# Designing a minibinder for an integrase catalytic domain

The target was a protein containing an integrase catalytic domain, and the sequence used may cover only one domain of it. Its binding site was largely helical, with aromatic side chains and methionines lying among arginines and aspartates.

Target sequence: MRKLMVQHGVRARHKRKYIATTNSKHGLPVAPNLLERNFTAPAPNRVWTSDITYVATAYGWLYLAVIIDLFSRQVVGWSMQPHMKAEFVTDALRMAWFRRRPDASVIVHSDRGSRYCGGLFQDTLKAYGMRSSMSRRGDYWDAPTESPWGSLKVARLHSRRFPTRRAAMDEIVDWLGFYNARRLHSTLNYVSPMTFEKNWAAAQLGQAA

Starting minibinder, 75 residues: GLKSLLKKTKGMSLEEAKKEFKKFMKRFAKKKGYTKKEEDALFSVFLNVYKLMVNEDGNTSKFKYRMHLFFPGVD

The two are predicted to dock like this:
């Protein structure tokens, strides 16, 4: 009886029960909280935030790590994988660095989970000249209304079960493109993240003129 | 270019394909004037997107489309 239940239903439940996106109970060093309840950024590439989510597929979970620029709420890096091995969050960081090529030290804010505390992620931050910032235990974002996840609206992906990981990837990639380029945000005065940065950049040149 | 690379590596093992990807990334980075740090980041992103797509269902038909979000100028 038990073995038959394991074969037919427990695999999906087993994967769901093993999907904690954050492990805060580890012995790794934890970076200080450099934001100190200041969740504002005066320009692009000053503070990036990172978090992990997942979507359901008929073949198991697909995990999504994103990096968001706090100034414009633009997604600047992401990684999608069927697992959350150490390179998972680091690959999102490498994408963000490659796309943005920041001139100054970026603060990268995350939770205090083992994947962000791990040597690979921390060494990569150092190699890029970036600083790590981590939330206190249990309160990743002190002001939920200012959370980048609310602007991203990733929760709609959580209500769907995709037929395959490929289908989920296709939908997510297309949605990230739409989010950055075309989705209007009331918190940005009804422009997209990309338009918000364009307007900021133009204002800098106009001030010089 | 990238289309040629994907055609050449079709049916290769991951380890065999990695050698071809590395050669391509080195040439591309030299052409673009990328630093070694930039080249390594590009290779890492390229390889992980390739592994995920190929391992999931063995289909590379949309690989070029997906890479345009990370790899401007390949097209």
């Amino acid at each position: 009886m038990r073995k038959l239940m394991v074969q037919h239903g427990v695999r999906a439940r087993h994967k769901r029960k093993y999907i904690a996106t954050t492990n805060s109970k580890h012995g790794l060093p934890v970076a200080p909280n450099l934001l100190e309840r200041n969740f504002t950024a005066p320009a692009p590439n000053r503070v990036w935030t990172s978090d992990i989510t997942y979507v359901a597929t008929a073949y198991g979970w697909l995990y999504l790590a994103v990096i968001i620029d706090l100034f414009s709420r633009q997604v600047v890096g992401w990684s999608m994988q069927p697992h959350m091995k150490a390179e998972f969050v680091t690959d999102a960081l490498r994408m963000a660095w490659f796309r943005r090529r920041p001139d100054a030290s970026v603060i990268v804010h995350s939770d205090r989970g083992s994947r962000y505390c791990g040597g690979l992620f921390q060494d990569t931050l150092k190699a890029y000249g970036m600083r790590s910032s981590m939330s206190r235990r249990g309160d990743y974002w002190d002001a939920p209304t200012e959370s980048p996840w609310g602007s991203l609206k990733v929760a709609r992906l959580h209500s769907r079960r995709f037929p395959t990981r490929r289908a989920a990837m296709d939908e997510i990639v297309d949605w990230l493109g739409f989010y950055n380029a075309r989705r209007l945000h009331s918190t940005l005065n009804y422009v997209s993240p990309m338009t918000f940065e364009k307007n900021w950049a133009a204002a800098q040149l106009g001030q010089a003129a | 270019g990238l289309k040629s690379l994907l055609k050449k590596t079709k049916g290769m093992s991951l380890e065999e394909a990695k050698k071809e990807f590395k050669k391509f990334m080195k040439r591309f980075a030299k052409k673009k004037g990328y630093t070694k740090k930039e080249e390594d980041a590009l290779f890492s992103v390229f390889l992980n997107v390739y592994k995920l797509m190929v391992n999931e269902d063995g289909n590379t038909s949309k690989f070029k489309y997906r890479m345009h979000l990370f790899f401007p100028g390949v097209d």

Each candidate made one substitution in the parent sequence, meaning the best design up to that point. All structures and binding effects were computed rather than measured, so they may be mistaken.

## Helix 3 and the loop before it

The first candidate, L52E, was predicted to diminish binding. L52, in the binder's third helix, had rested against the target's M80 and M169, and with glutamate there the binder could not be placed reliably. Methionines offer little to offset the cost of taking a charge out of water, which probably explains the loss.

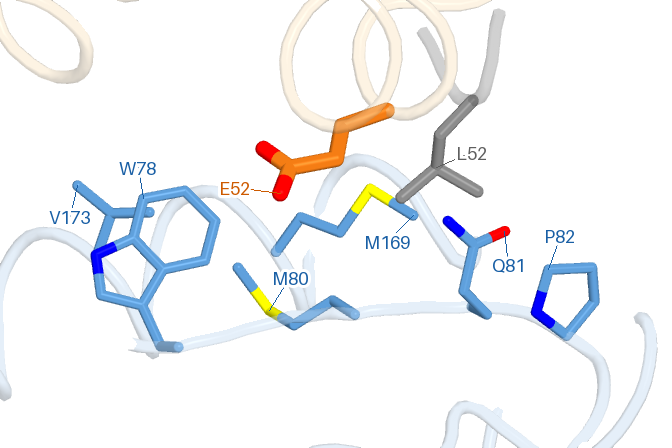
L52E near target M80 and M169, with the old side chain in gray, the new one in orange and target residues in blue. Here and below, any dashes link polar atoms that lie close in one sampled model; some don't hold up in repeat predictions, and the text doesn't count them.

S44H brought a predicted gain and entered the parent sequence. Serine had hydrogen-bonded to target D91, whereas histidine lay against target R94. A flat ring can cover more of an arginine than a small hydroxyl can, which may have outweighed the lost bond. Nearby, binder E38 gained contact with target F98 as binder L42 lost it.

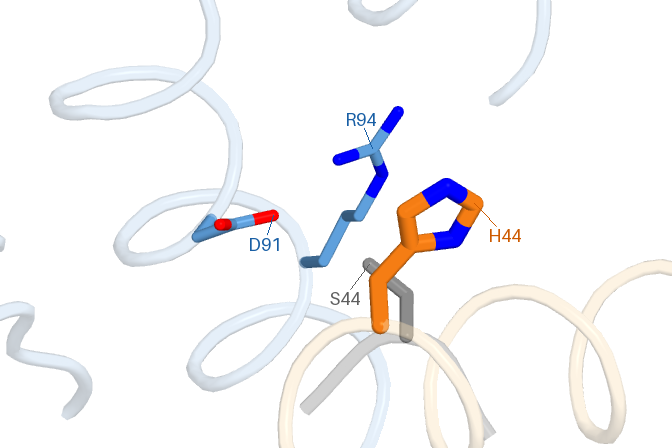
S44H with target D91 and R94.

With E38D, the design was expected to be a weaker binder. Glutamate had touched target W97, F98 and R101 and formed a salt bridge with that arginine. Aspartate, one methylene shorter, kept the bridge and the W97 contact but no longer nestled against F98 or R101, suggesting that reach mattered here.

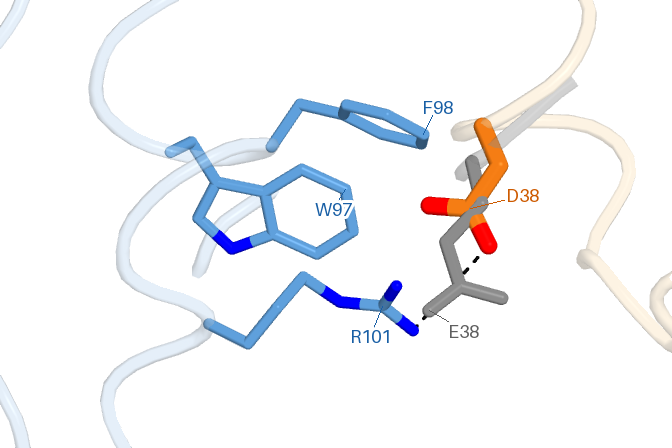
E38D beside target W97, F98 and R101.

Y34V left predicted binding about the same and was not kept. The loop tyrosine had leaned on target F98, while valine found no lasting partner. Other changes may have balanced out: among them, binder D40 gained a salt bridge to target R94, while binder K62 lost its bridge to target D170.

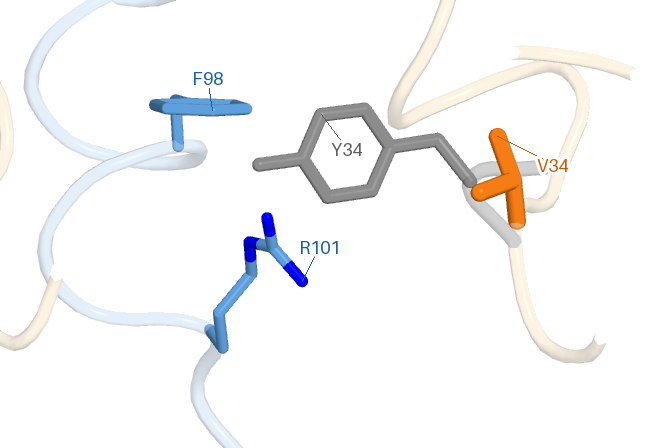
Y34V with target F98 and R101.

E38L made no appreciable difference to predicted binding, so glutamate stayed. Leucine gave up the salt bridge but still touched target W97, F98 and R101. Set beside the aspartate result, this suggested that covering the aromatic patch counted for at least as much as pairing charges.

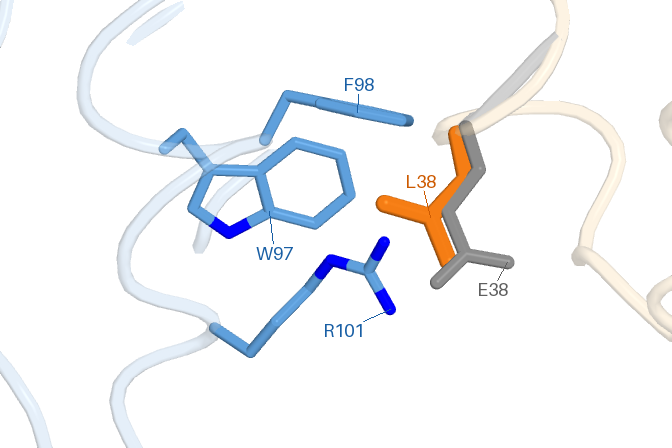
E38L alongside target W97, F98 and R101.

The charge reversal E56K was predicted to be neutral and was set aside. Glutamate had sat against target T164, R165 and R166, hydrogen-bonding to the backbone of both arginines. Lysine held none of these contacts, although a new salt bridge from binder R66 to target D174 may have helped compensate.

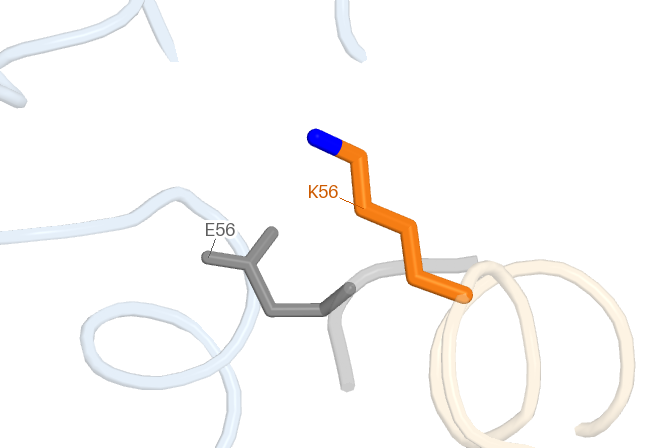
E56K, with the old binder laid onto the new pose and no target residue close enough to draw.

## Around the target's W97, F98 and R101

G73E was predicted to boost binding, and it joined H44 in the parent sequence. The glycine, in the binder's C-terminal loop, had made no consistent contact, while glutamate formed a salt bridge with target R101. That pairing plausibly helped anchor the loop. Binder L42 also regained target F98, and binder F70 reached target L176.

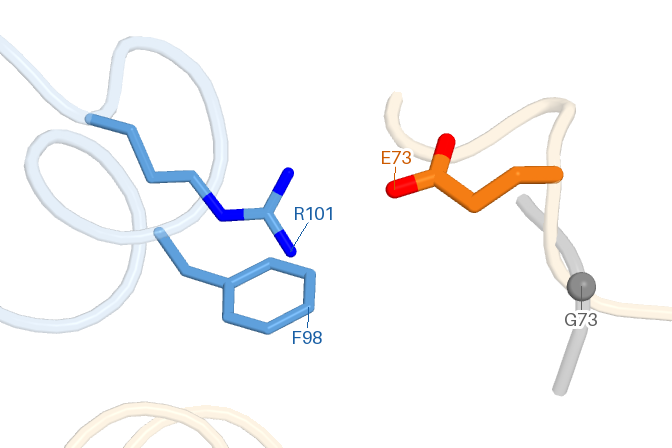
G73E near target F98 and R101.

The E38Q candidate was expected to bind about as well as its parent and was not carried forward. Glutamine preserved the contacts with target W97 and F98 without the salt bridge to R101. Since it matches glutamate in length, this again pointed to size over charge at binder position 38.

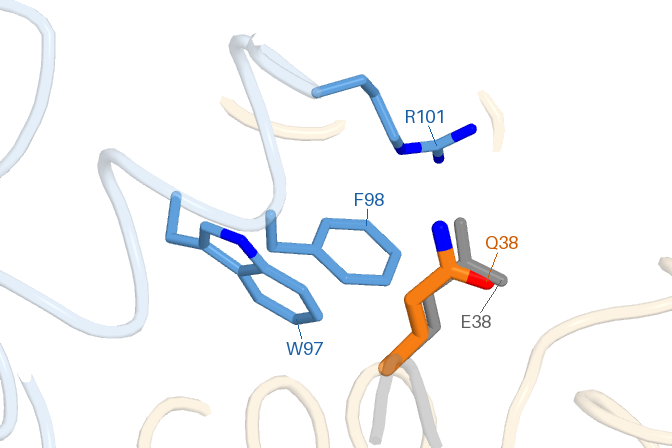
E38Q with target W97, F98 and R101.

K37L produced neither a predicted gain nor a loss, leaving the parent sequence unchanged. Lysine had contacted target W97 and Y128 and hydrogen-bonded to the backbone of A127. Leucine touched W97 and A127, so nonpolar contact seemed an adequate replacement.

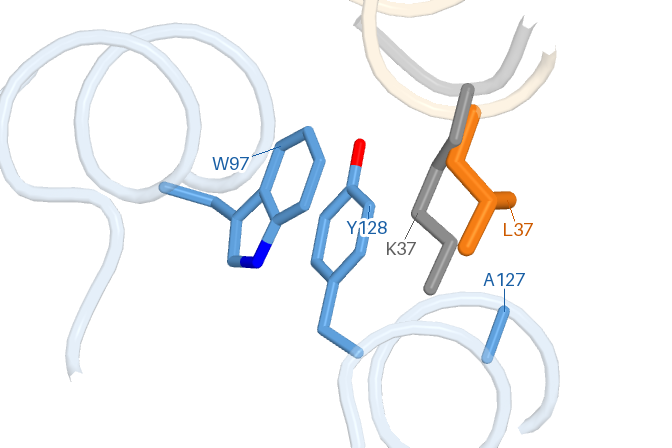
K37L among target W97, A127 and Y128.

For Y34W, the outcome was a predicted loss. Tryptophan retained the tyrosine's contact with target F98 and extended to R101. Farther away, however, binder E56 lost contact with target R165, and binder D57 lost its salt bridge to target R166. The larger ring may have shifted the binder, though hydrogen bonds were also gained and the contacts did not settle the cause.

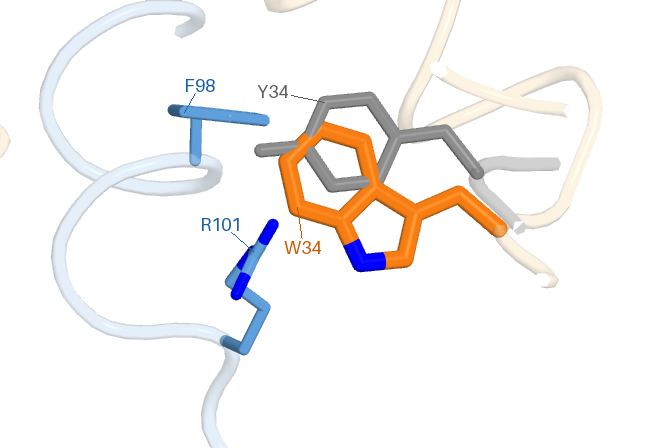
Y34W beside target F98 and R101.

## Around the target's M169

L52K was expected to be a much weaker binder. In the parent sequence, leucine lay against target M169, and with lysine no dependable binding arrangement emerged. Both a negative and a positive side chain had now fared poorly here, consistent with a position that needs to be hydrophobic.

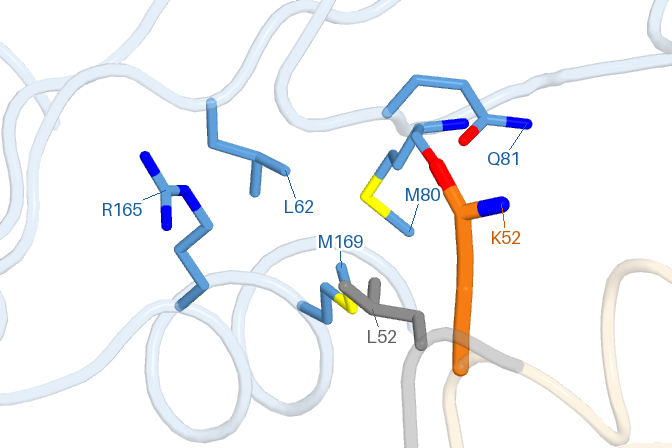
L52K with target L62, M80, Q81, R165 and M169.

R66Y, in the binder's fourth helix, gave a large predicted gain and was added to the parent sequence. Arginine had touched target D170 and V173 and formed salt bridges with D170 and D174. Tyrosine gave up the bridges but stayed against D170 and V173, hydrogen-bonded to D170 and reached M169. Its chemistry probably suited this mixed surface, with a ring for the methionine and valine and a hydroxyl for the aspartate.

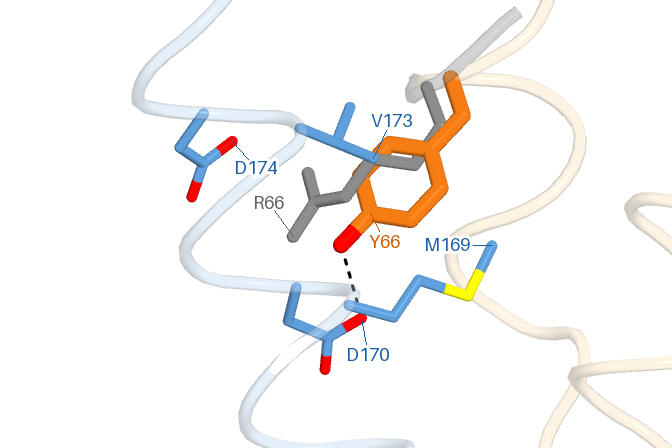
R66Y with target M169, D170, V173 and D174.

## The aromatic patch and the interface margins

L42G was predicted to diminish binding. Leucine had pressed against target F98, which glycine only grazed, and binder E38 lost its contact with that ring too. Glycine also tends to destabilize helices, so a looser helix 3 may have added to the cost.

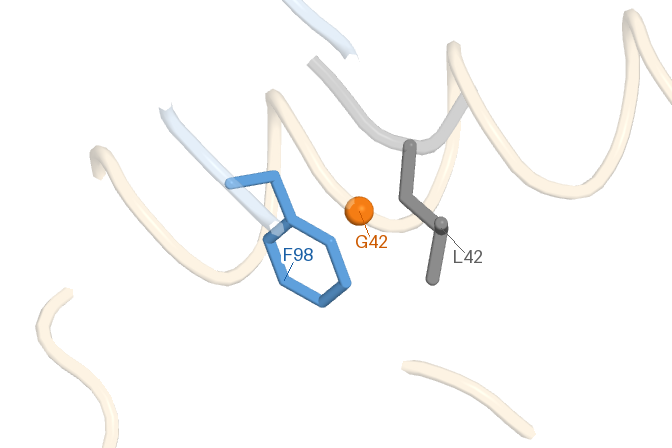
L42G next to target F98.

N59Y led to a large predicted loss. The backbone of this binder loop residue had hydrogen-bonded to target R166, but tyrosine made no persistent contact, and the salt bridge from binder E56 to target R165 also disappeared. Asparagine adopts turn geometries that most residues find awkward, so replacing it may have reshaped the loop.

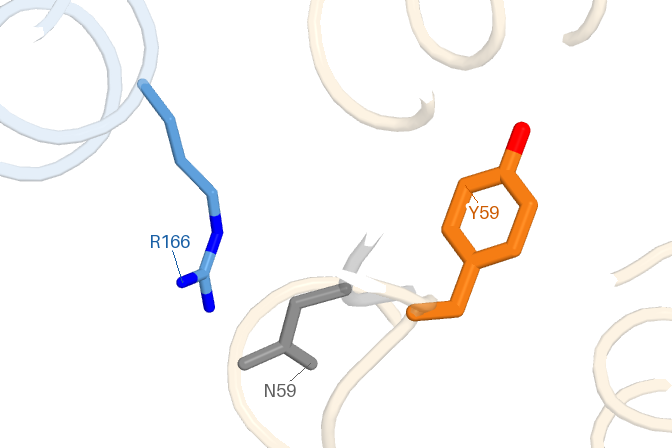
N59Y near target R166.

Predicted binding was essentially unchanged by F28H, which was not retained. Neither side chain engaged the target consistently from this position in helix 2. Elsewhere, binder Y65 gained a hydrogen bond to target D174 while binder E73 lost its bridge to target R101, possibly an even trade.

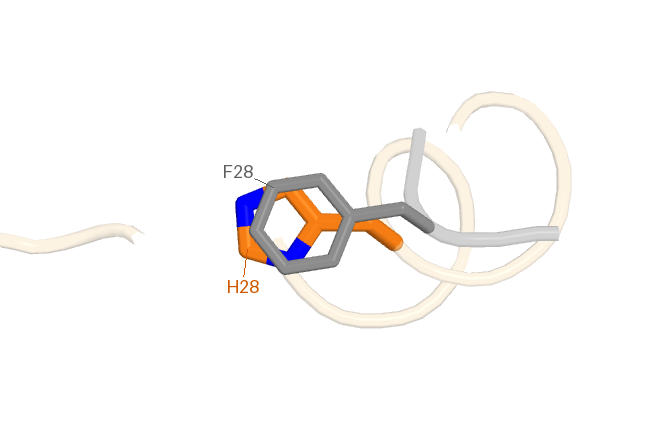
F28H, with no target residue near enough to be shown.

K37E was expected to bind much like the parent sequence, and lysine remained. Glutamate still touched target W97 but lacked the hydrogen bond to the backbone of target A127. Lysine, leucine and glutamate all contacted W97 with similar outcomes, suggesting that charge mattered little here.

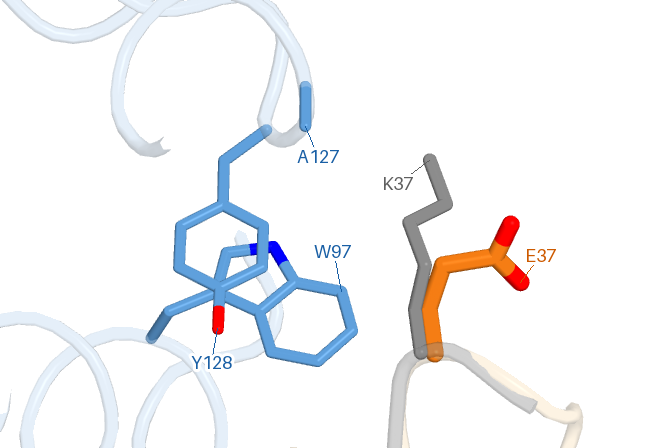
K37E beside target W97, A127 and Y128.

## What the target wants from a binder

The best design was the R66Y candidate, which also carried S44H and G73E. It was expected to be a far stronger binder than the starting design, and its interface was predicted with confidence.

Final sequence: GLKSLLKKTKGMSLEEAKKEFKKFMKRFAKKKGYTKKEEDALFHVFLNVYKLMVNEDGNTSKFKYYMHLFFPEVD

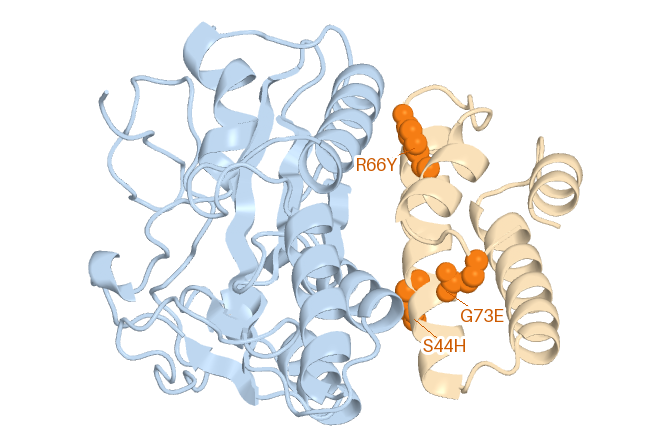
The final complex, with the target in pale blue, the binder in pale orange and the side chains from S44H, R66Y and G73E as orange spheres.

The predictions favored a hydrophobic center, with binder L52 against target M80 and M169, and binder L42 against target F98. At binder position 66, they strongly preferred tyrosine to arginine, apparently because it combined nonpolar contact with a hydrogen bond to target D170. Binder V45, V49, F70 and F71 also lined the modelled interface, though they were never varied.

Around that center, the predictions favored binder H44 against target R94, an acidic side chain at binder position 73 for target R101, and asparagine at binder position 59 beside target R166. Binder position 38 appeared to need enough reach to cover target W97 and F98, which glutamate, glutamine and leucine all supplied, while position 37 tolerated either charge or none.

The binder changes to avoid, by these predictions, were a charge at position 52, glycine at 42, the shorter aspartate at 38, tryptophan at 34 and tyrosine at 59.